# Nanobody variants against a bacterial sigma-70 region 4 protein

The target was a bacterial RNA polymerase sigma factor 70 region 4 type 2 domain-containing protein: MNNETFTRVAEKIRELHSSYADILSLKFFYYYEDEEISRILNITPENVRTRLHRARKSLIRLLSQEQEATNHE

The starting binder was a nanobody (VHH) of 120 residues: QVQLVESGGGLVQAGGSLRLSCAASGFTISDYAMNWFRRAPGKEREFVAAILSIGDRTFYTDSVQGRFTISRDHAKNTVSLQMNSLRPEDTAVYYCAATIRRDGKRSEYWGQGTRVTVSA

Co-folded model of the target and the binder:
């Protein structure tokens, strides 16, 4: 991921609810393992997986809305 | 040459305070997640605290929450751990670590550790 793409994605992540922003950052920008994320966030490994799934969907939705808005100027 | 060097460890009585410092050379900490881990005698290394480059978000293990504070100084290229209200169970070697995503892979650097001993 180049610096411009990283910066754009990081900005969009900060628009999400903090719990989603935190887990996405830990997993995808710093590549913490799920077990490490479990200890860092003090949640169960199952909750790590579930929250990651929800957070990823929310990010994709937000990015899709931005793309749609650009196309309908 | 990449290097992380911890300092500030020592012997302190329970209830006391210590400030650990981690100086980075060969890279700029601004883009990295900076971490403190510790290893108590006879135990596995455990997570203590982290500070992320994005938004300076901080995280702490439950046993140190409210007592320890992680911070970074971009000008000095250092990360610090302020440890207050120390307890004998905080006795450990404390390690500084830096992690980042590079080329789709985790890249990480570790310091050699600084010893903290908390006496009753």

The site comprised the target's helical residues around Asp22 to Tyr30 and Glu36 to Leu41, and the intervening loop bearing Tyr31 and Tyr32. The nanobody met it with its three complementarity-determining regions (CDRs) and part of its framework. Numbering is sequential along each chain and follows no antibody scheme.

All structures and binding outcomes described here came from computation, and none was measured. Each trial mutated one binder residue in the current lead, initially the starting design, and was judged against that lead.

## Trial 1: arginine 57 to tyrosine

Arg57 in CDR2 formed a salt bridge with target Asp22. With tyrosine in its place, predicted binding was weaker. The variant could not be placed reliably, but losing the charge pair was the likely cause.

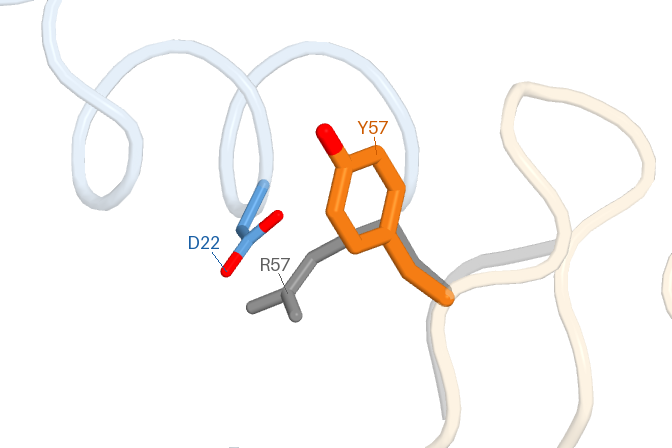
Arginine 57 to tyrosine, overlaid on the earlier pose beside target Asp22, with the old side chain gray, the new orange and target residues blue. Each close-up shows one of several predicted models, with close polar atoms joined by dashes; the text goes by what most predictions agree on, which may be fewer bonds.

## Trial 2: arginine 106 to leucine

Arg106 in CDR3 lay against target Tyr31, hydrogen-bonded to its backbone and paired with target Glu36. The leucine variant was less likely to bind, by the model. Its pose was uncertain, though leucine's inability to make either polar contact probably mattered.

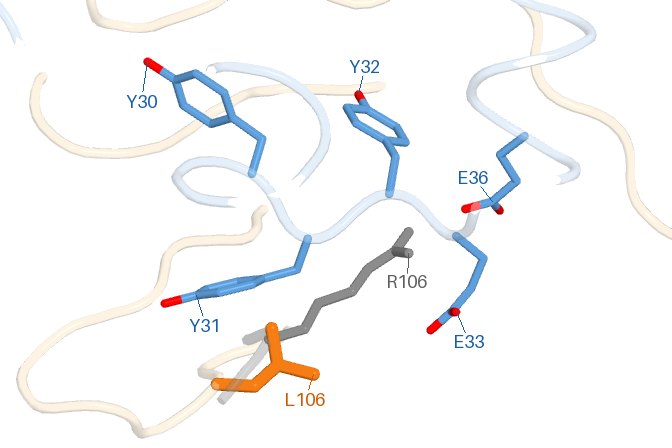
Arginine 106 to leucine, with target Tyr30 through Glu33 and Glu36.

## Trial 3: leucine 52 to isoleucine

Leu52 in CDR2 contacted target Leu26 and Tyr30. Isoleucine improved the modelled interface and was carried forward. It kept only the contact with target Tyr30, so the contacts did not explain the gain; its branching may have suited the loop better.

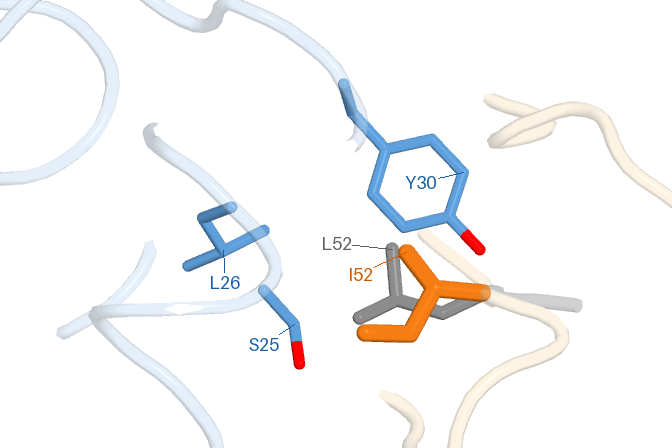
Leucine 52 to isoleucine, with target Ser25, Leu26 and Tyr30.

## Trial 4: glycine 55 to lysine

Gly55 in CDR2 only grazed target Arg14. Introducing lysine weakened predicted binding. The new side chain rested against that arginine, while binder Ile54 lost its packing against target Tyr30. Added bulk may have displaced the loop.

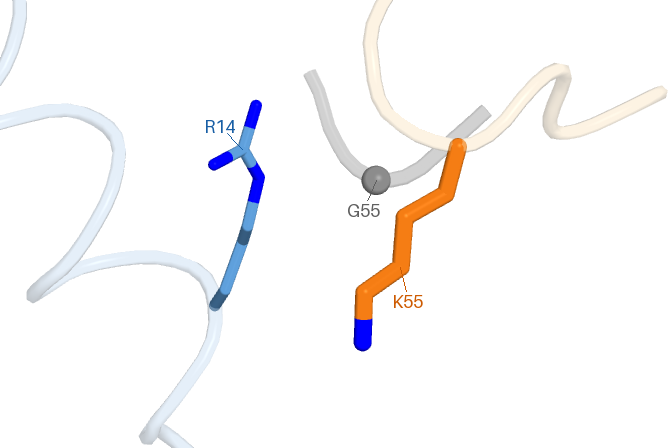
Glycine 55 to lysine, with target Arg14.

## Trial 5: phenylalanine 59 to histidine

Phe59 in CDR2 sat against target Asp22, Leu26, Ile40 and Leu41. By the model, the histidine variant was far less likely to bind. No dependable pose emerged, but a smaller, more polar ring probably suited this largely hydrophobic patch poorly.

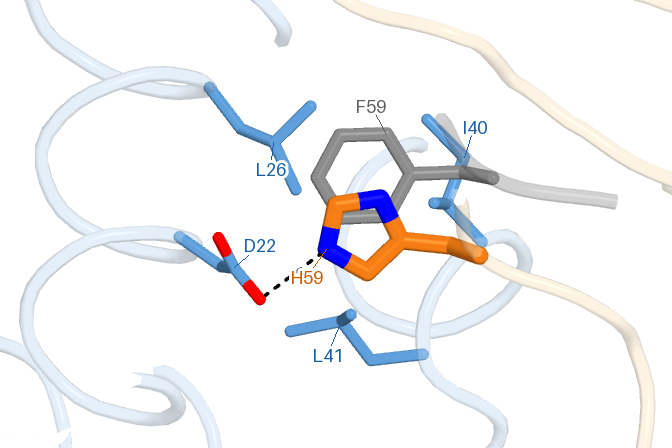
Phenylalanine 59 to histidine, with target Asp22, Leu26, Ile40 and Leu41.

## Trial 6: threonine 99 to isoleucine

Thr99 in CDR3 made marginal contact with target Tyr30. Predicted binding was stronger with isoleucine, and this variant became the current lead. Ile99 packed against target Tyr32, and binder Arg106 gained a salt bridge to target Glu33.

The hydrogen bonds from the binder's Ser53 side chain and Arg101 disappeared, Arg106 stopped packing against target Tyr31, and binder Glu108 approached the like-charged target Glu36. The new contacts apparently outweighed these costs.

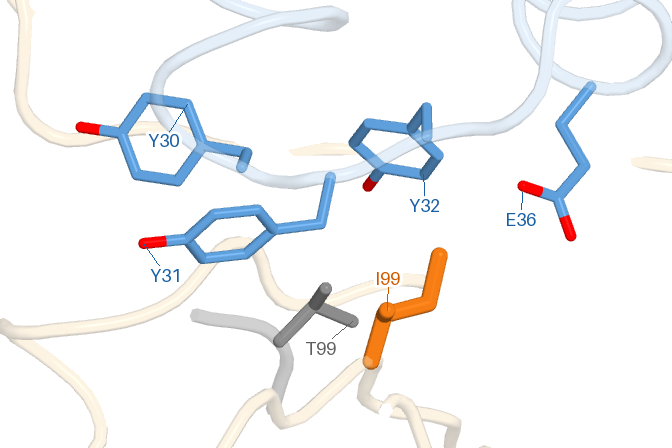
Threonine 99 to isoleucine, with target Tyr30, Tyr31, Tyr32 and Glu36.

## Trial 7: isoleucine 54 to glutamate

Ile54 in CDR2 nestled among target Ala10, Ser25, Phe29 and Tyr30, with a backbone hydrogen bond to the last. The modelled interface deteriorated sharply with glutamate. A salt bridge to target Arg14 replaced those contacts, which suggested that a charge pair could not substitute for hydrophobic packing here.

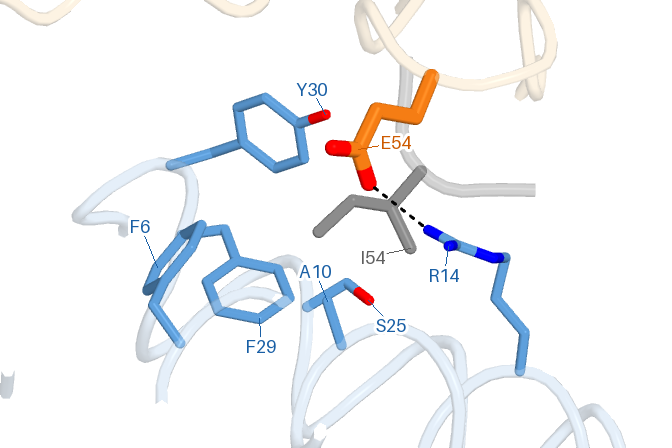
Isoleucine 54 to glutamate, with target Ala10, Arg14, Ser25, Phe29 and Tyr30.

## Trial 8: aspartate 31 to asparagine

Asp31 in CDR1 brushed target Tyr30. Exchanging its acid for an amide made predicted binding weaker. Asparagine kept the same faint contact, leaving the result unexplained.

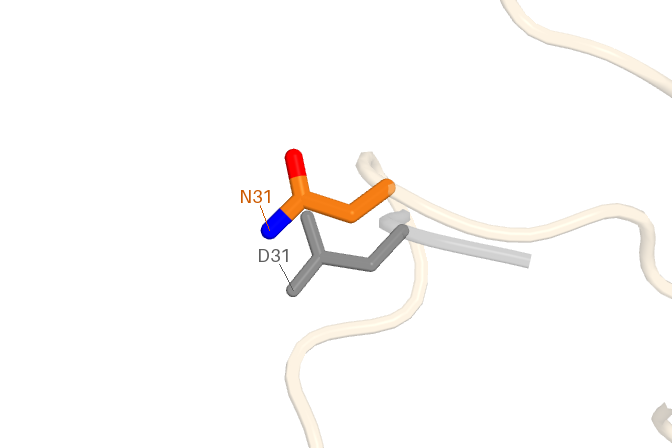
Aspartate 31 to asparagine, with no target residue near enough to draw.

## Trial 9: isoleucine 100 to glycine

Ile100 in CDR3 had no consistent contact with the target. The glycine variant was more likely to bind, by the model, and became the current lead. Gly100 lightly touched target Tyr30 and Tyr31. Binder Arg101 reached target Phe6, and binder Arg106 left target Glu33 to lie against target Tyr31 again, while binder Phe59 lost contact with target Leu26. Glycine's small size or flexibility may have let CDR3 settle more favorably.

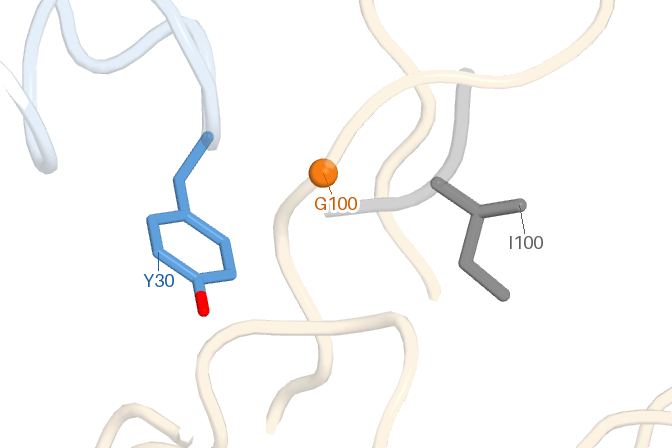
Isoleucine 100 to glycine, with the two binders superimposed beside target Tyr30.

## Trial 10: glycine 100 to aspartate

Aspartate replaced Gly100, which skimmed target Tyr30 and Tyr31. Predicted binding was much weaker, and the pose was unresolved. Since both isoleucine and aspartate trailed glycine, the position seemed to favor minimal bulk or a freer backbone.

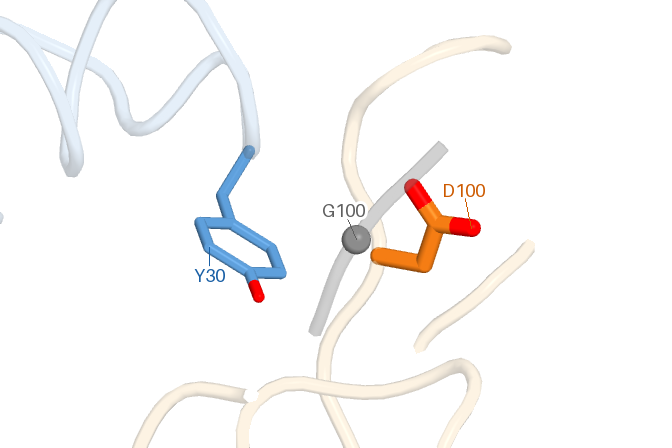
Glycine 100 to aspartate, with target Tyr30.

## Trial 11: alanine 33 to leucine

Ala33 in CDR1 fitted against target Tyr30 and Tyr32. Leucine left the design far less likely to bind, by the model. Its contacts could not be assigned, but the larger side chain probably had no room beside the two rings.

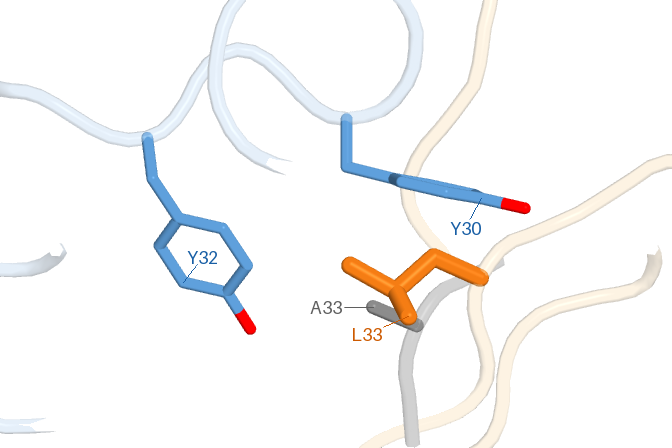
Alanine 33 to leucine, with target Tyr30 and Tyr32.

## Trial 12: serine 53 to asparagine

Ser53 in CDR2 hydrogen-bonded through its backbone to target Tyr30. Predicted binding was about the same with asparagine, so serine stayed. The bond persisted, presumably because it did not depend on the side chain.

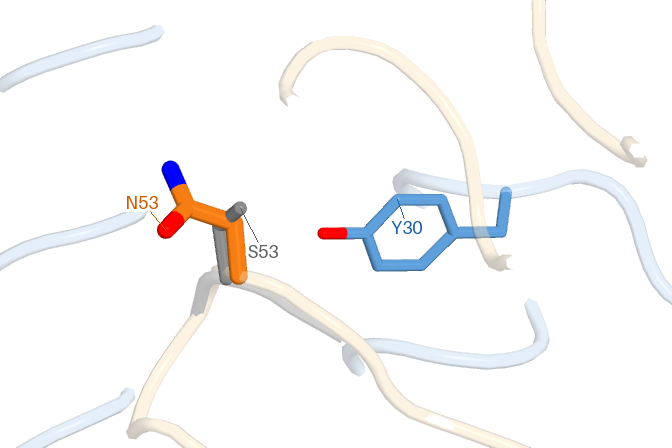
Serine 53 to asparagine, with target Tyr30.

## Trial 13: lysine 105 to valine

Lys105 in CDR3 scarcely reached target Tyr31. Valine left predicted binding essentially unchanged and was not adopted. Its contact was equally slight, consistent with a peripheral position.

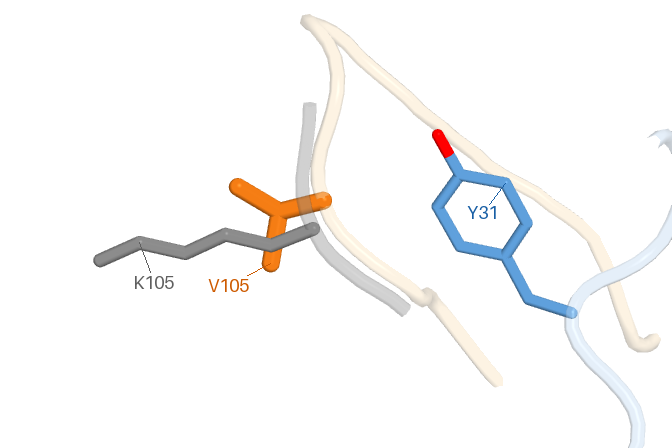
Lysine 105 to valine, with target Tyr31.

## Trial 14: phenylalanine 59 to leucine

In the current lead, Phe59 contacted target Asp22, Ile40 and Leu41. With leucine, the modelled interface deteriorated greatly. Leu59 touched target Asp22 and Leu26 but missed target Ile40 and Leu41. Taken with the histidine result, this suggested that the patch required both the reach and the hydrophobicity of a phenyl ring.

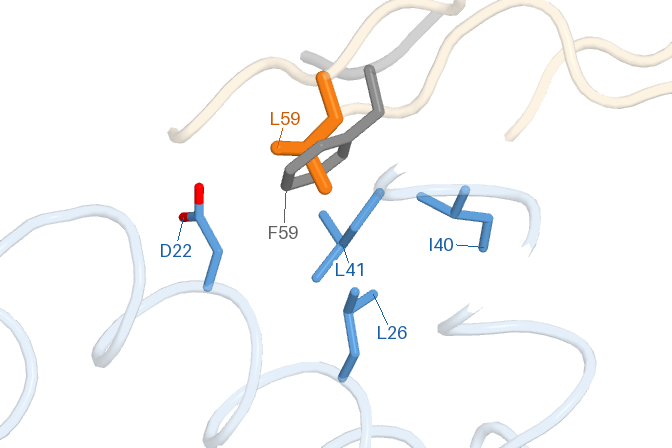
Phenylalanine 59 to leucine, with target Asp22, Leu26, Ile40 and Leu41.

## Trial 15: arginine 101 to lysine

Arg101 in CDR3 rested on target Phe6 and Tyr31. The lysine variant was about as likely to bind, by the model, and arginine was retained. Lys101 lost target Phe6 but stayed against target Tyr31 and hydrogen-bonded to it, possibly an even trade.

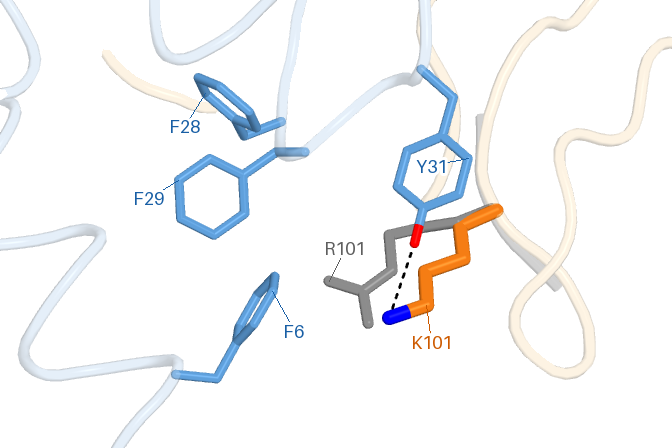
Arginine 101 to lysine, with target Phe6, Phe28, Phe29 and Tyr31.

## Trial 16: asparagine 35 to phenylalanine

Asn35 in CDR1 formed a hydrogen bond with target Tyr32. Phenylalanine made predicted binding far weaker. The model settled on no clear arrangement; the ring could not supply that bond and may also have crowded the tyrosine.

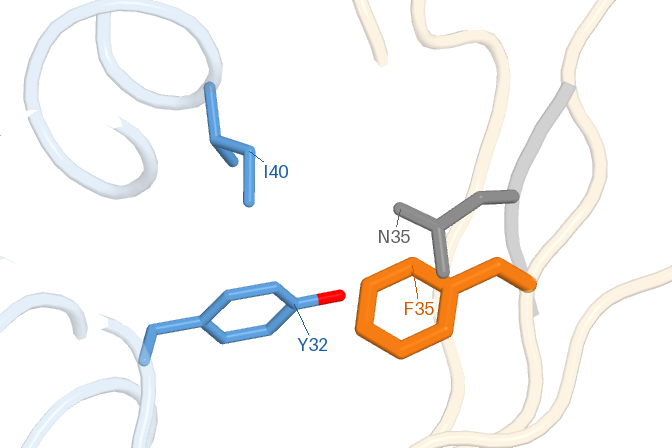
Asparagine 35 to phenylalanine, with target Tyr32 and Ile40.

## Trial 17: aspartate 31 to asparagine

This mutation recurred on the current lead, now carrying Gly100, where Asp31 still just reached target Tyr30. Predicted binding hardly changed, and aspartate stayed. The contact remained marginal, so the difference from trial 8 may have reflected the altered CDR3 or variation between predictions.

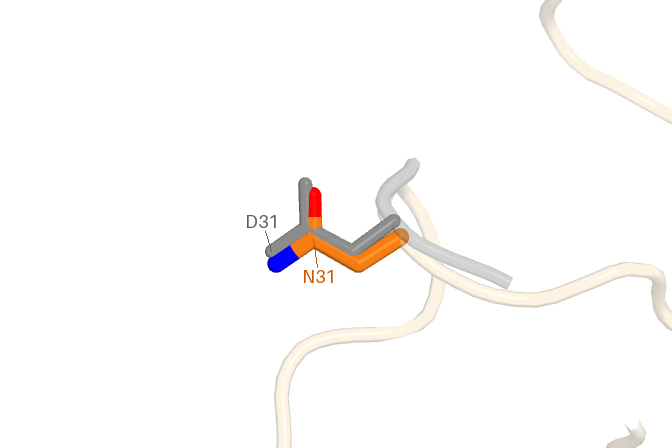
Aspartate 31 to asparagine, with no target residue within drawing range.

## Trial 18: glycine 55 to glutamate

Glutamate replaced Gly55, which lay at the fringe of target Arg14. The modelled interface deteriorated. Glu55 formed no salt bridge, and binder Ile54 shifted onto target Arg14, losing its contacts with target Ser25 and Tyr30, including the backbone hydrogen bond. Because side chains of either charge disturbed Ile54, bulk or backbone geometry was a likelier cause than charge.

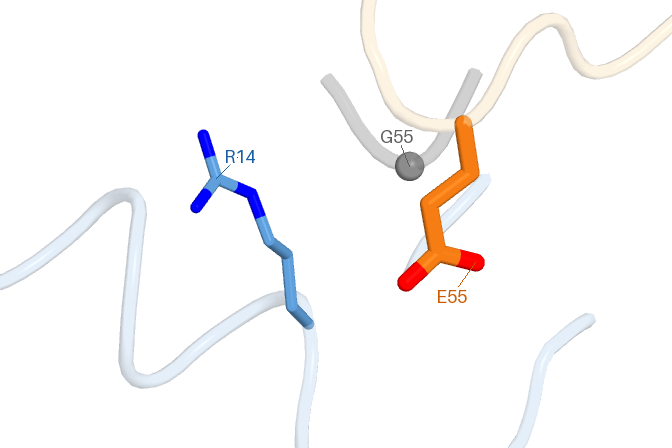
Glycine 55 to glutamate, with target Arg14.

## Trial 19: arginine 106 to asparagine

Binder Arg106 still engaged target Tyr31 and its backbone while pairing with target Glu36. The model rated the asparagine variant much less likely to bind and gave it no trustworthy pose. As neither leucine nor asparagine could stand in, arginine's length and charge probably both mattered.

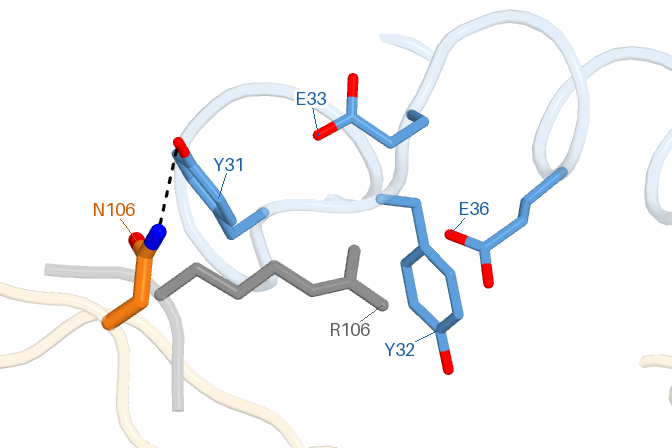
Arginine 106 to asparagine, with target Tyr31, Tyr32, Glu33 and Glu36.

## The final design and what the predictions favor

The best design came from trial 9 and combined leucine 52 to isoleucine, threonine 99 to isoleucine and isoleucine 100 to glycine. Its predicted binding was far stronger than the starting design's, and its interface was modelled with confidence.

Final sequence: QVQLVESGGGLVQAGGSLRLSCAASGFTISDYAMNWFRRAPGKEREFVAAIISIGDRTFYTDSVQGRFTISRDHAKNTVSLQMNSLRPEDTAVYYCAAIGRRDGKRSEYWGQGTRVTVSA

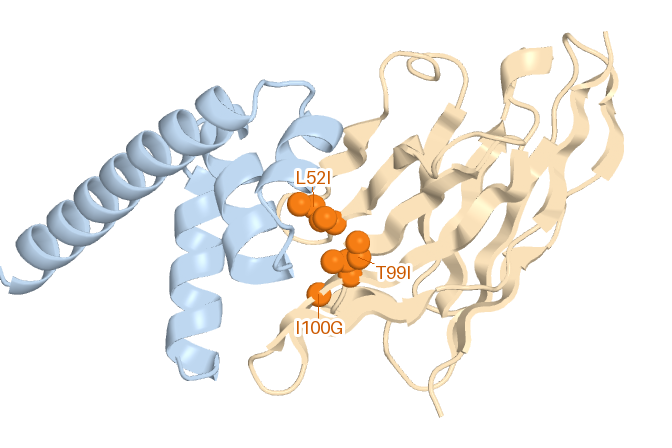
The final complex, with the target pale blue, the binder pale orange and side chains that differ from the start as orange spheres.

The predictions favor a binder that fits closely around target Tyr30, Tyr31 and Tyr32. On the binder, that means a small Ala33, a hydrogen-bonding Asn35 and branched hydrophobic isoleucines at 52, 54 and 99. They also favor a phenyl ring at 59 to reach target Ile40 and Leu41, and arginines at 57 and 106 to pair with target Asp22 and Glu36, respectively. Framework Phe47 and Asp62 contacted target Ile40 and Asn42 but were never varied.

Glycine is preferred at binder positions 55 and 100, probably for loop shape, whereas 53, 101 and 105 each tolerated the one substitution tried. The predictions argue against adding bulk at 33, 35, 55 or 100, placing an acid at 54, shrinking the side chain at 59, or replacing either salt-bridging arginine with a neutral residue.